# Reshaping an antibody Fv against a plant U-box domain

The target is the U-box domain of Arabidopsis thaliana U-box domain-containing protein 18: LKVEDLLCPISLEIMTDPVVIETGHTYDRSSITKWFGSGNITCPITGKILTSTELVDNVSVRQVIRKHCKTNGIV

The starting Fv is: VH: EVQLVESGAEVKKPGSSVKVSCKASGYNFIFSAIHWVRQAPGQGLEWMGGIVPFVDDAYYAQKFQGRVTITADESTSTAYMELSSLRSEDTAVYYCARLRYLSPNGRSVWGQGTTVTVSS VL: QSALTQPASVSGSLGQSVTISCTGTSSDIGRNNFISWYQQHPGKAPNLMIYETTRASGVSNRFSGSKSGNTASLTISGLQAEDEADYYCSSRTVGRIIVFGGGTKLTVL

Here is the predicted structure of the unmutated complex.
Amino acid sequence: LKVEDLLCPISLEIMTDPVVIETGHTYDRSSITKWFGSGNITCPITGKILTSTELVDNVSVRQVIRKHCKTNGIV
Amino acid sequence: EVQLVESGAEVKKPGSSVKVSCKASGYNFIFSAIHWVRQAPGQGLEWMGGIVPFVDDAYYAQKFQGRVTITADESTSTAYMELSSLRSEDTAVYYCARLRYLSPNGRSVWGQGTTVTVSS
Amino acid sequence: QSALTQPASVSGSLGQSVTISCTGTSSDIGRNNFISWYQQHPGKAPNLMIYETTRASGVSNRFSGSKSGNTASLTISGLQAEDEADYYCSSRTVGRIIVFGGGTKLTVL
Repeated sequence: LKVEDLLCPISLEIMTDPVVIETGHTYDRSSITKWFGSGNITCPITGKILTSTELVDNVSVRQVIRKHCKTNGIV
Repeated sequence: EVQLVESGAEVKKPGSSVKVSCKASGYNFIFSAIHWVRQAPGQGLEWMGGIVPFVDDAYYAQKFQGRVTITADESTSTAYMELSSLRSEDTAVYYCARLRYLSPNGRSVWGQGTTVTVSS
Repeated sequence: QSALTQPASVSGSLGQSVTISCTGTSSDIGRNNFISWYQQHPGKAPNLMIYETTRASGVSNRFSGSKSGNTASLTISGLQAEDEADYYCSSRTVGRIIVFGGGTKLTVL
């Protein structure tokens, strides 16, 4: 389990609402939404120009974060 | 309101160590990285490292690898930075910071700074 | 070791515009690095002004950031006396390593 997989690449915070964009990269919804709302239509990690800004829930990452919280007594 | 409050100023001798504390409040301490940045008198900002308390994972600038230890105590919402083998050039103001990027309320929050003076 | 180069000082008159540059290598300033700008008044902690091209919460629209090639720029329009400060760019990789530029002292004439 790498901490980098649980951090939003934009905010460097543990994601609470992880979503996947066209490139397959995962961000926190609030951060990537602000990125797009600032006029950027690119993947922040790769710089690739996107054809869609559609967001898809990353249930796997959310479950990993929740499981880690539960295992370590984090509420 | 998010606050970071650092421990008081220190005067140290060369060869000793210093440990600066940074008590956080106003947010969920374990989910955000805490960074340590220092500034020698009249000089620029120098990033030393940071920690993500969620998994107790610290990371360091190459320059400080081996001399700095960054830790976090979830029960007190406090991060620590310990710098060993002090030299006169380590005289600086040491800041802890929460560097929130593009997230809701994307503002940086900094401690007030801890002055560490290394003199014989 | 990557280094970010800023001019040591810039100046401008009240009401004018000024641009502060920050130049590095493609590994320092490129699509895979996040560029930020910080303002620091004497005796105070730095304050985030710009992340990439987005202003931090509460920052005046007189401040704008841009990035082209290996150069990031901070432009301050309508200069005011309180803009007199030190300005730092920083680069952060997608990982977690941060590098600061050397800083630029802005004098308002």

Numbering is sequential along each chain. Binder residues carry HC (heavy chain) or LC (light chain); unprefixed residues are the target's.

The site centers on the loop from L7 to I14, largely hydrophobic but carrying the acidic E13. The heavy chain covers I14 and the neighboring V3, L6, H68, C69 and I74. The light chain takes P9, L12 and P44, and both chains reach I10 and the helix bearing W35.

All structures and outcomes here come from computational prediction, not measurement. Each design is made from and compared with the reference, the best design so far.

## Design 1: HC F54L/A58T

HC F54L/A58T is disfavored by the calculation. In CDR-H2, HC F54 lies against L6, I14, H68 and C69, its backbone hydrogen-bonded to H68. Leucine keeps I14 and H68 and reaches N72, but gives up L6, C69 and the bond. HC 58 makes no steady contact either way, though an indirect effect remains possible.

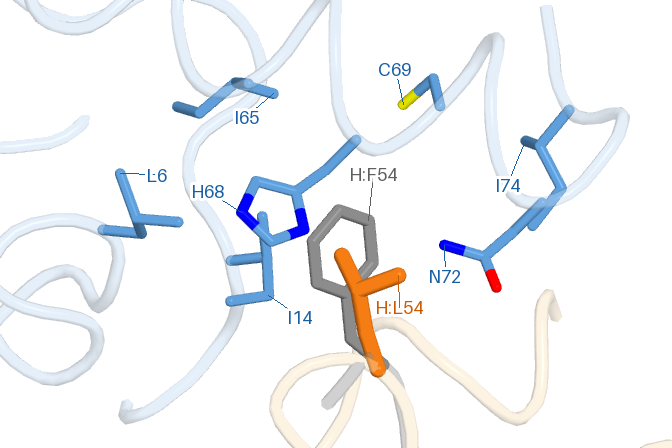
HC F54L near I14, H68 and C69, with the old side chain gray, the new one orange and target residues blue. In every panel, a dashed line is a polar contact in that particular model; the text counts only contacts that most of the models share.

## Design 2: HC V55F and LC T54I

Pairing HC V55F with LC T54I makes little difference, so the starting Fv remains the reference. The phenylalanine extends a contact with V3 to L6, I14 and H68, while HC V52 loses I14. In CDR-L2, isoleucine trades a hydrogen bond to S38 for packing against W35 and S38. Gains and losses may cancel.

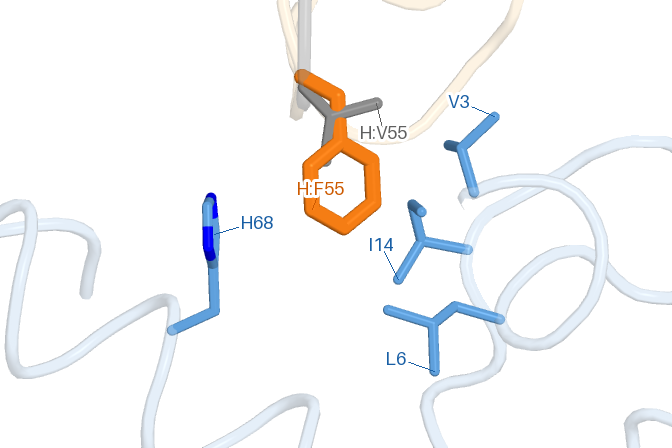
HC V55F beside V3, L6, I14 and H68.

## Design 3: HC F54L and LC T54I/R92H

The calculation strongly favors HC F54L with LC T54I/R92H, and this becomes the reference. HC L54 sits against I14, H68 and C69, its backbone bonded to N72, and LC I54 meets W35 and S38. In CDR-L3, histidine keeps arginine's L12 contact and hydrogen bond to the I10 backbone, dropping the one to P9.

Only LC R92H is previously untried, but the other two had different partners before, so none can take sole credit. The contacts do not explain so large a gain.

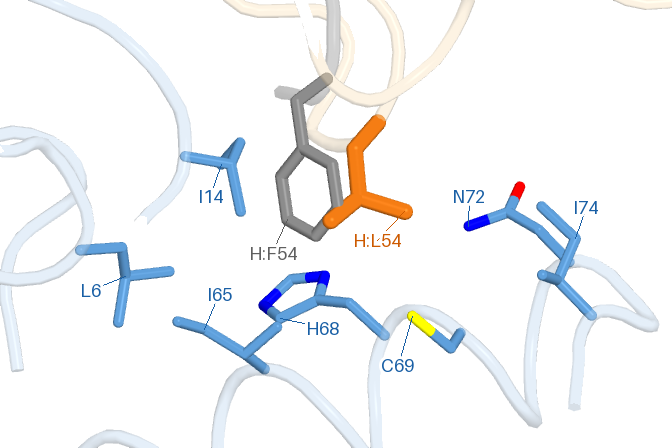
HC F54L among I14, H68, C69 and N72.

## Design 4: HC F31L/V55F

HC F31L/V55F is favored and carried forward. In CDR-H1, leucine touches only I74, giving up phenylalanine's contacts with I14, T16 and C69 and a backbone hydrogen bond to I14. HC F55 adds L6 and I14 to valine's V3 and H68. Its ring may be more useful beside the smaller HC L54, though the two replacements are not separated.

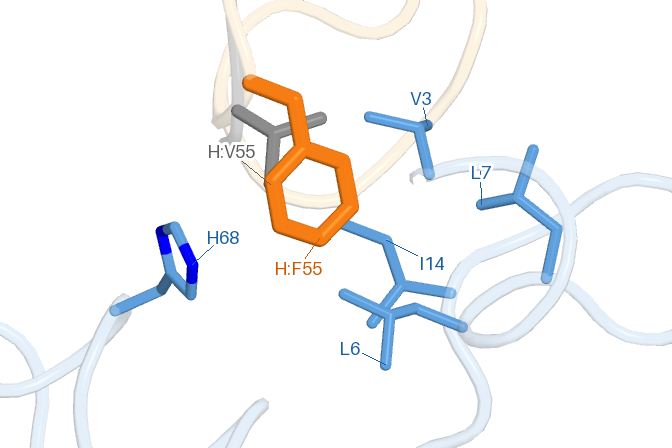
HC V55F with V3, L6, L7, I14 and H68.

## Design 5: HC L31F/L102G

HC L31F/L102G is strongly disfavored. In CDR-H3, HC L102 fits against I10, S31, K34 and W35, with a backbone hydrogen bond to S31; glycine only grazes this surface. The restored HC F31 adds C69 to its I74 contact. Lost packing and a more flexible CDR-H3 seem the likelier cause.

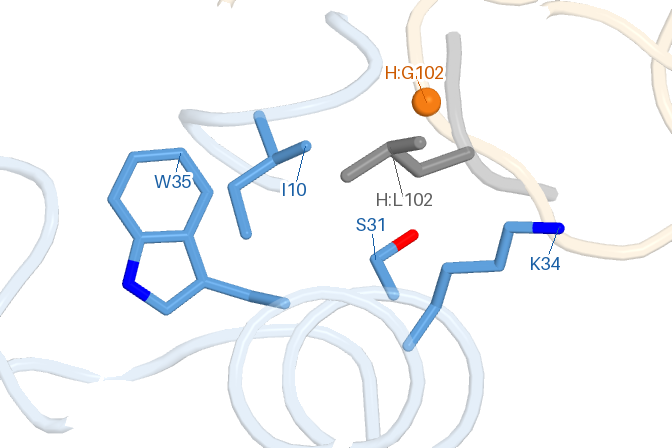
HC L102G facing I10, S31, K34 and W35.

## Design 6: HC F55M/D57F and LC R31L

The calculation disfavors HC F55M/D57F with LC R31L. Both heavy-chain positions keep their partners, while the CDR-L1 leucine retains only a glancing contact where arginine lay against T46. LC R96 also loses its salt bridge to E4. Either loss could matter, as could exchanging a rigid ring for flexible methionine.

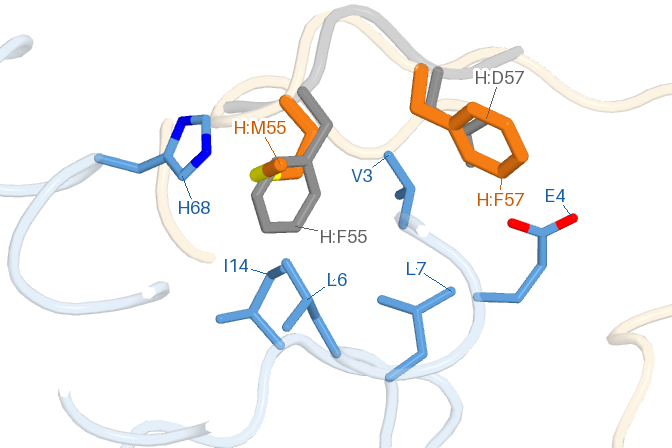
HC F55M/D57F near V3, E4, L6, I14 and H68.

## Design 7: LC H92R/T93S

LC H92R/T93S comes out disfavored. Arginine keeps L12 and adds hydrogen bonds to the P9 and I10 backbone, while serine loses threonine's faint touch on L12. HC Y101 loses I10, and HC L102 loses packing against S31 and W35, suggesting that the new bonds come at the expense of CDR-H3.

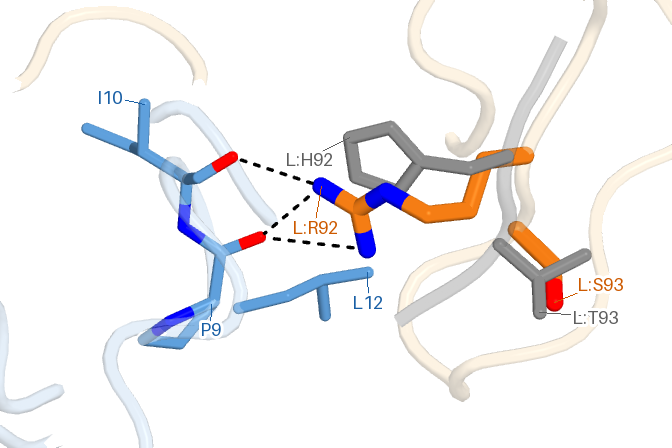
LC H92R/T93S beside P9, I10 and L12.

## Design 8: HC A33R and LC H92Y

HC A33R with LC H92Y is disfavored by a wide margin. Both positions keep their contacts and add a hydrogen bond to target backbone, arginine at L12 and tyrosine at I10. However, HC L31 loses I74 and CDR-H3 loses some packing at I10 and S31. Two larger side chains may crowd the central loop.

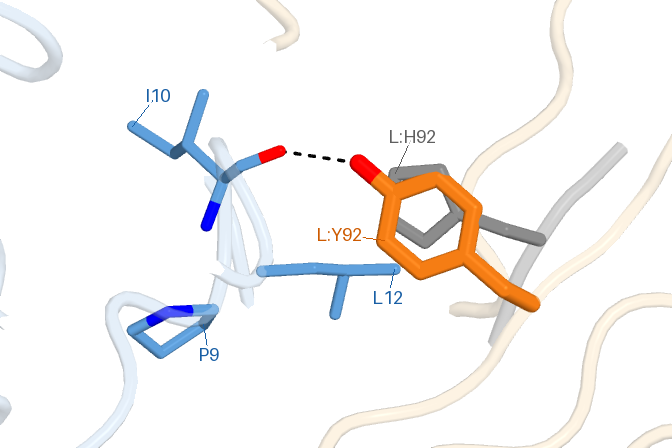
LC H92Y next to P9, I10 and L12.

## Design 9: HC I30T and LC H92R/R96K

The calculation strongly disfavors HC I30T with LC H92R/R96K. The smaller, polar threonine loses isoleucine's hold on N72 and I74. Lysine still touches E4 but lacks arginine's salt bridge and L7 contact. LC R92 again bonds to the P9 and I10 backbone, apparently too little to offset losses at two edges of the site.

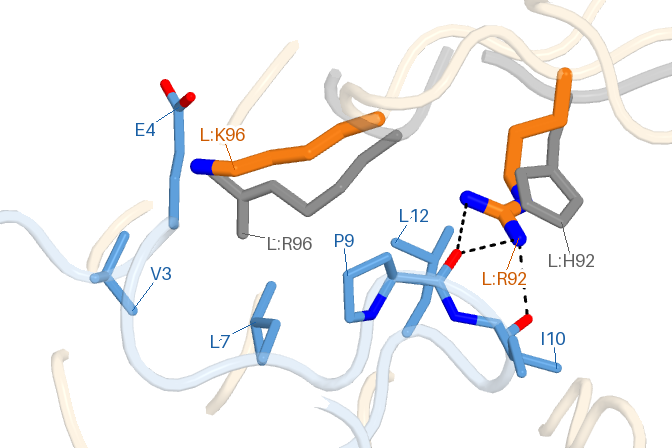
LC H92R/R96K with E4, L7, P9, I10 and L12.

## Design 10: HC L31M and LC E52M

HC L31M with LC E52M is favored, giving a new reference. HC M31 keeps I74 and adds I14 and C69. Where glutamate touched only W35, LC M52 also reaches I10 and P44. Nearby, LC N33 settles against W35 and P44 and bonds to the P44 backbone. Unbranched, nonpolar methionine plausibly conforms to both patches, but the individual contributions are unknown.

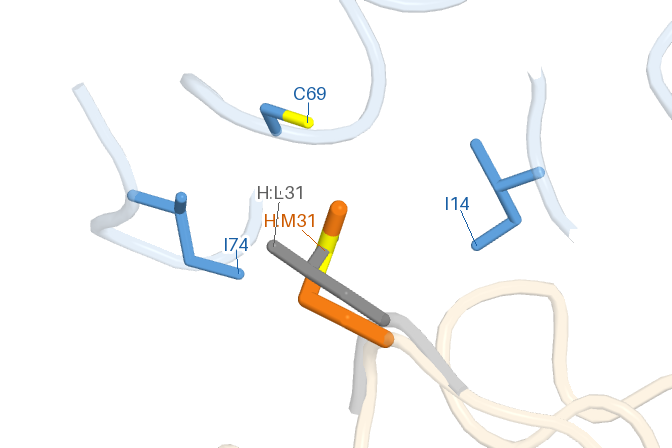
HC L31M among I14, C69 and I74.

## Design 11: HC V52W and LC N33I

The calculation is indifferent to HC V52W with LC N33I, and neither is kept. Tryptophan retains L7 and exchanges I14 for a hydrogen bond to the L12 backbone. Isoleucine touches I45, abandoning asparagine's contacts with W35 and P44. Those contacts are perhaps dispensable, or else offset by the new ones.

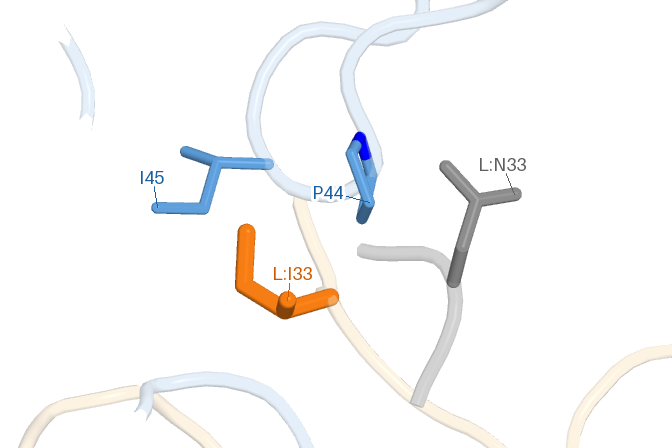
LC N33I by P44 and I45, with the old binder laid onto the new pose.

## Design 12: HC L102S and LC M52S

Together, HC L102S and LC M52S are disfavored. HC S102 makes backbone hydrogen bonds to S30 and S31 and touches E13, but loses leucine's I10 and K34. LC S52 keeps only W35. Both positions thus release I10, a hydrophobic side chain that serine is probably too small and polar to cover.

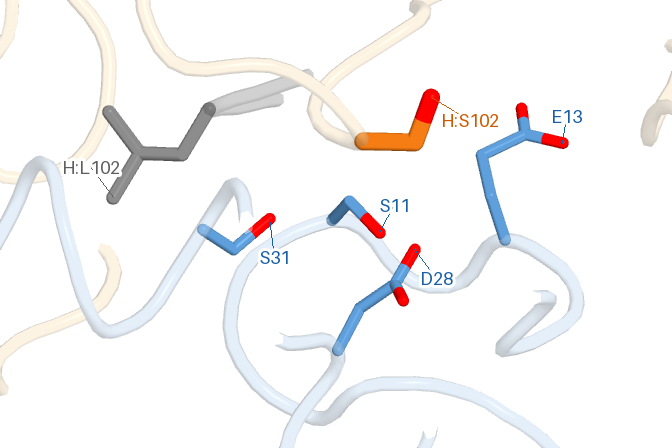
HC L102S near S11, E13 and S31, with the old binder superposed on the new pose.

## Design 13: HC A33Y and LC I54L

The calculation disfavors HC A33Y with LC I54L. Tyrosine preserves the backbone bond to E13 and adds L7 and L12, but LC L54 loses W35, HC L54 loses H68, and HC L102 loses I10 and its bond to S31. As in design 8, bulk at HC 33 may unsettle packing elsewhere.

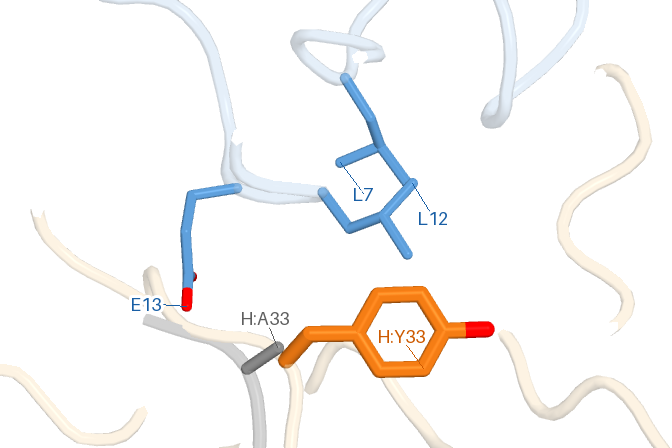
HC A33Y beside L7, L12 and E13.

## Design 14: HC Y101F and LC M52E

HC Y101F with LC M52E comes out level with the reference, which stays. Phenylalanine touches S11 just as tyrosine does. Glutamate keeps W35 but loses I10 and P44. This hints that LC M52 is not essential to the gain in design 10, unless the phenylalanine compensates.

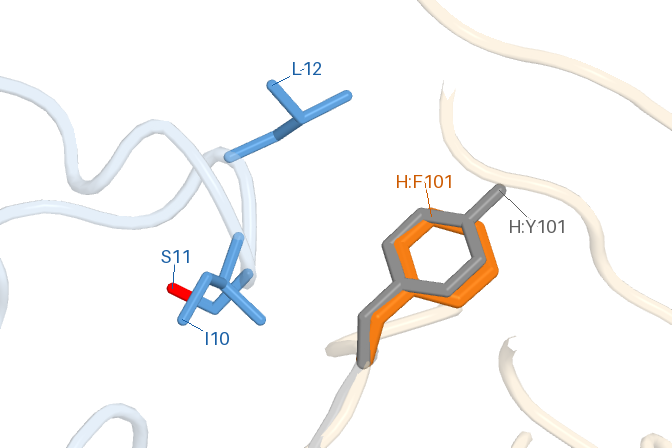
HC Y101F alongside I10, S11 and L12.

## Design 15: LC Y51W/R96H

LC Y51W/R96H is disfavored by the calculation. The framework residue LC Y51 both rests on I10 and hydrogen-bonds to its backbone; tryptophan keeps the packing and adds W35 but loses the bond. Histidine, shorter than arginine, retains E4 without L7 or L12. Either loss could account for the result.

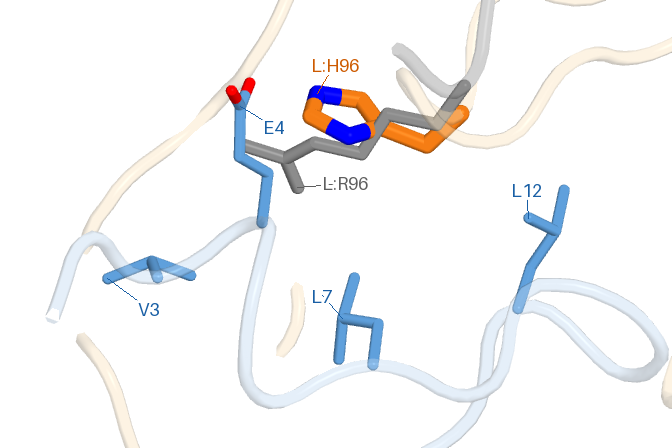
LC R96H near V3, E4, L7 and L12.

## Design 16: HC Y101F and LC H92R

HC Y101F with LC H92R is neither favored nor disfavored, and the reference stands. Phenylalanine keeps S11, and arginine reproduces histidine's L12 contact and bond to the P9 backbone. Histidine therefore seems unnecessary in this setting, another reason for caution in crediting it for design 3.

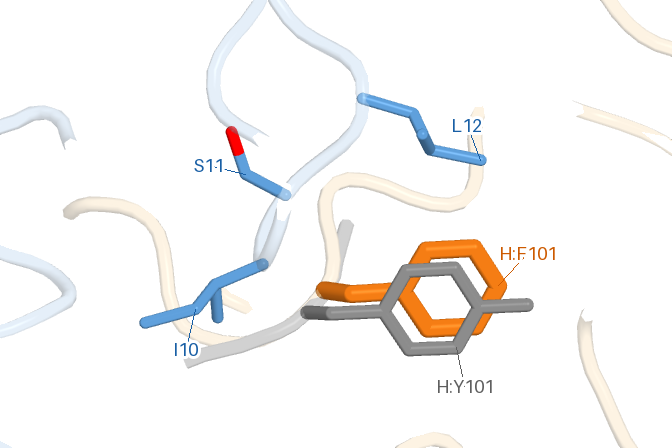
HC Y101F with I10, S11 and L12.

## Design 17: HC L102Q and LC Y51V

The calculation disfavors HC L102Q with LC Y51V. Glutamine gives up leucine's packing against I10 and K34 and only skims the surface around E13 and S31. Valine, short and without a hydroxyl, hardly reaches I10 and loses the hydrogen bond. Uncovering I10 is again a plausible cost.

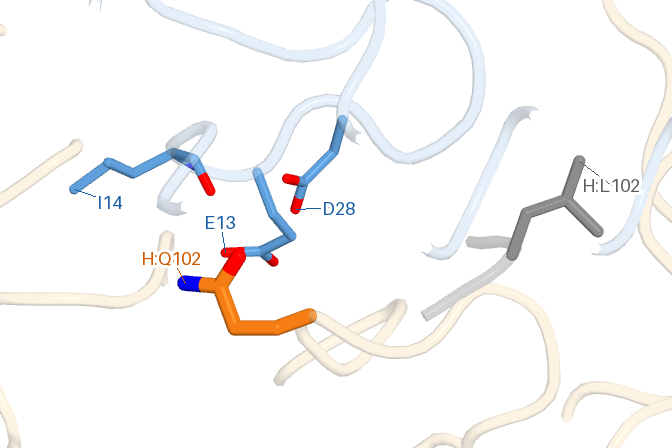
HC L102Q near E13, I14 and D28, with the old binder overlaid on the new pose.

## Design 18: HC L102N/P104L and LC Y51R

HC L102N/P104L with LC Y51R is heavily disfavored. Asparagine bonds to S31 but leaves I10 and K34, and HC L104 loses proline's marginal contact with S30. LC R51 keeps tyrosine's interactions and adds L12 and a bond to the S11 backbone, while LC N33 loses packing against W35 and P44. Extra polar contacts apparently cannot replace the lost packing, and a charge beside I10 may be costly.

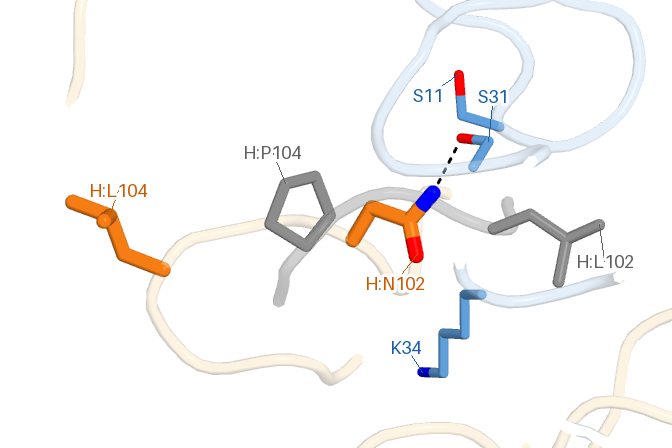
HC L102N/P104L near S11, S31 and K34, with the old binder laid onto the new pose.

## The resulting Fv: HC F31M/F54L/V55F and LC E52M/T54I/R92H

Design 10 is the best overall, strongly favored over the start and with a confidently predicted interface. Its sequence is: VH: EVQLVESGAEVKKPGSSVKVSCKASGYNFIMSAIHWVRQAPGQGLEWMGGIVPLFDDAYYAQKFQGRVTITADESTSTAYMELSSLRSEDTAVYYCARLRYLSPNGRSVWGQGTTVTVSS VL: QSALTQPASVSGSLGQSVTISCTGTSSDIGRNNFISWYQQHPGKAPNLMIYMTIRASGVSNRFSGSKSGNTASLTISGLQAEDEADYYCSSHTVGRIIVFGGGTKLTVL

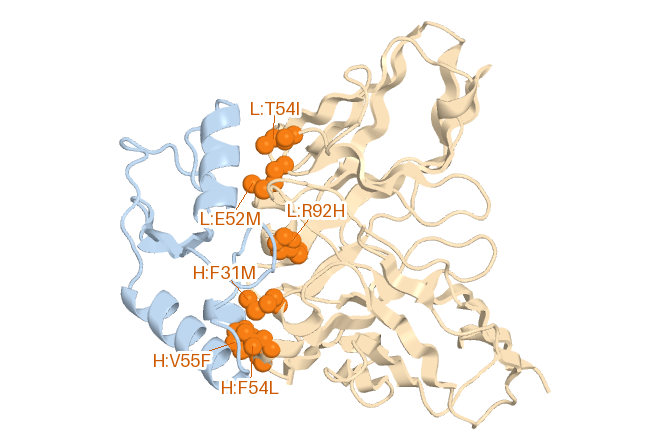
The whole final complex, with the target pale blue, the binder pale orange and side chains that differ from the start as orange spheres.

## What this target wants

The predictions favor nonpolar cover on both sides of the central loop, although every replacement was judged in combination. Around I14, HC M31, L54 and F55 share the surface spanning V3, L6, H68 and C69, with HC I30 on I74. Around I10 and W35, the preferred set is leucine at HC 102, isoleucine at LC 54 and a hydrogen-bonding tyrosine at LC 51. Long LC R96 suits the edge formed by E4, L7 and L12, and small HC A33 bonds to E13 through its backbone.

There appears to be room for methionine or glutamate at LC 52, tyrosine or phenylalanine at HC 101 and, in the final setting, histidine or arginine at LC 92. The predictions disfavor designs that make HC 102 small or polar, enlarge HC 33, replace LC Y51 or shorten LC R96, and they give little reason to trade hydrophobic packing for extra hydrogen bonds.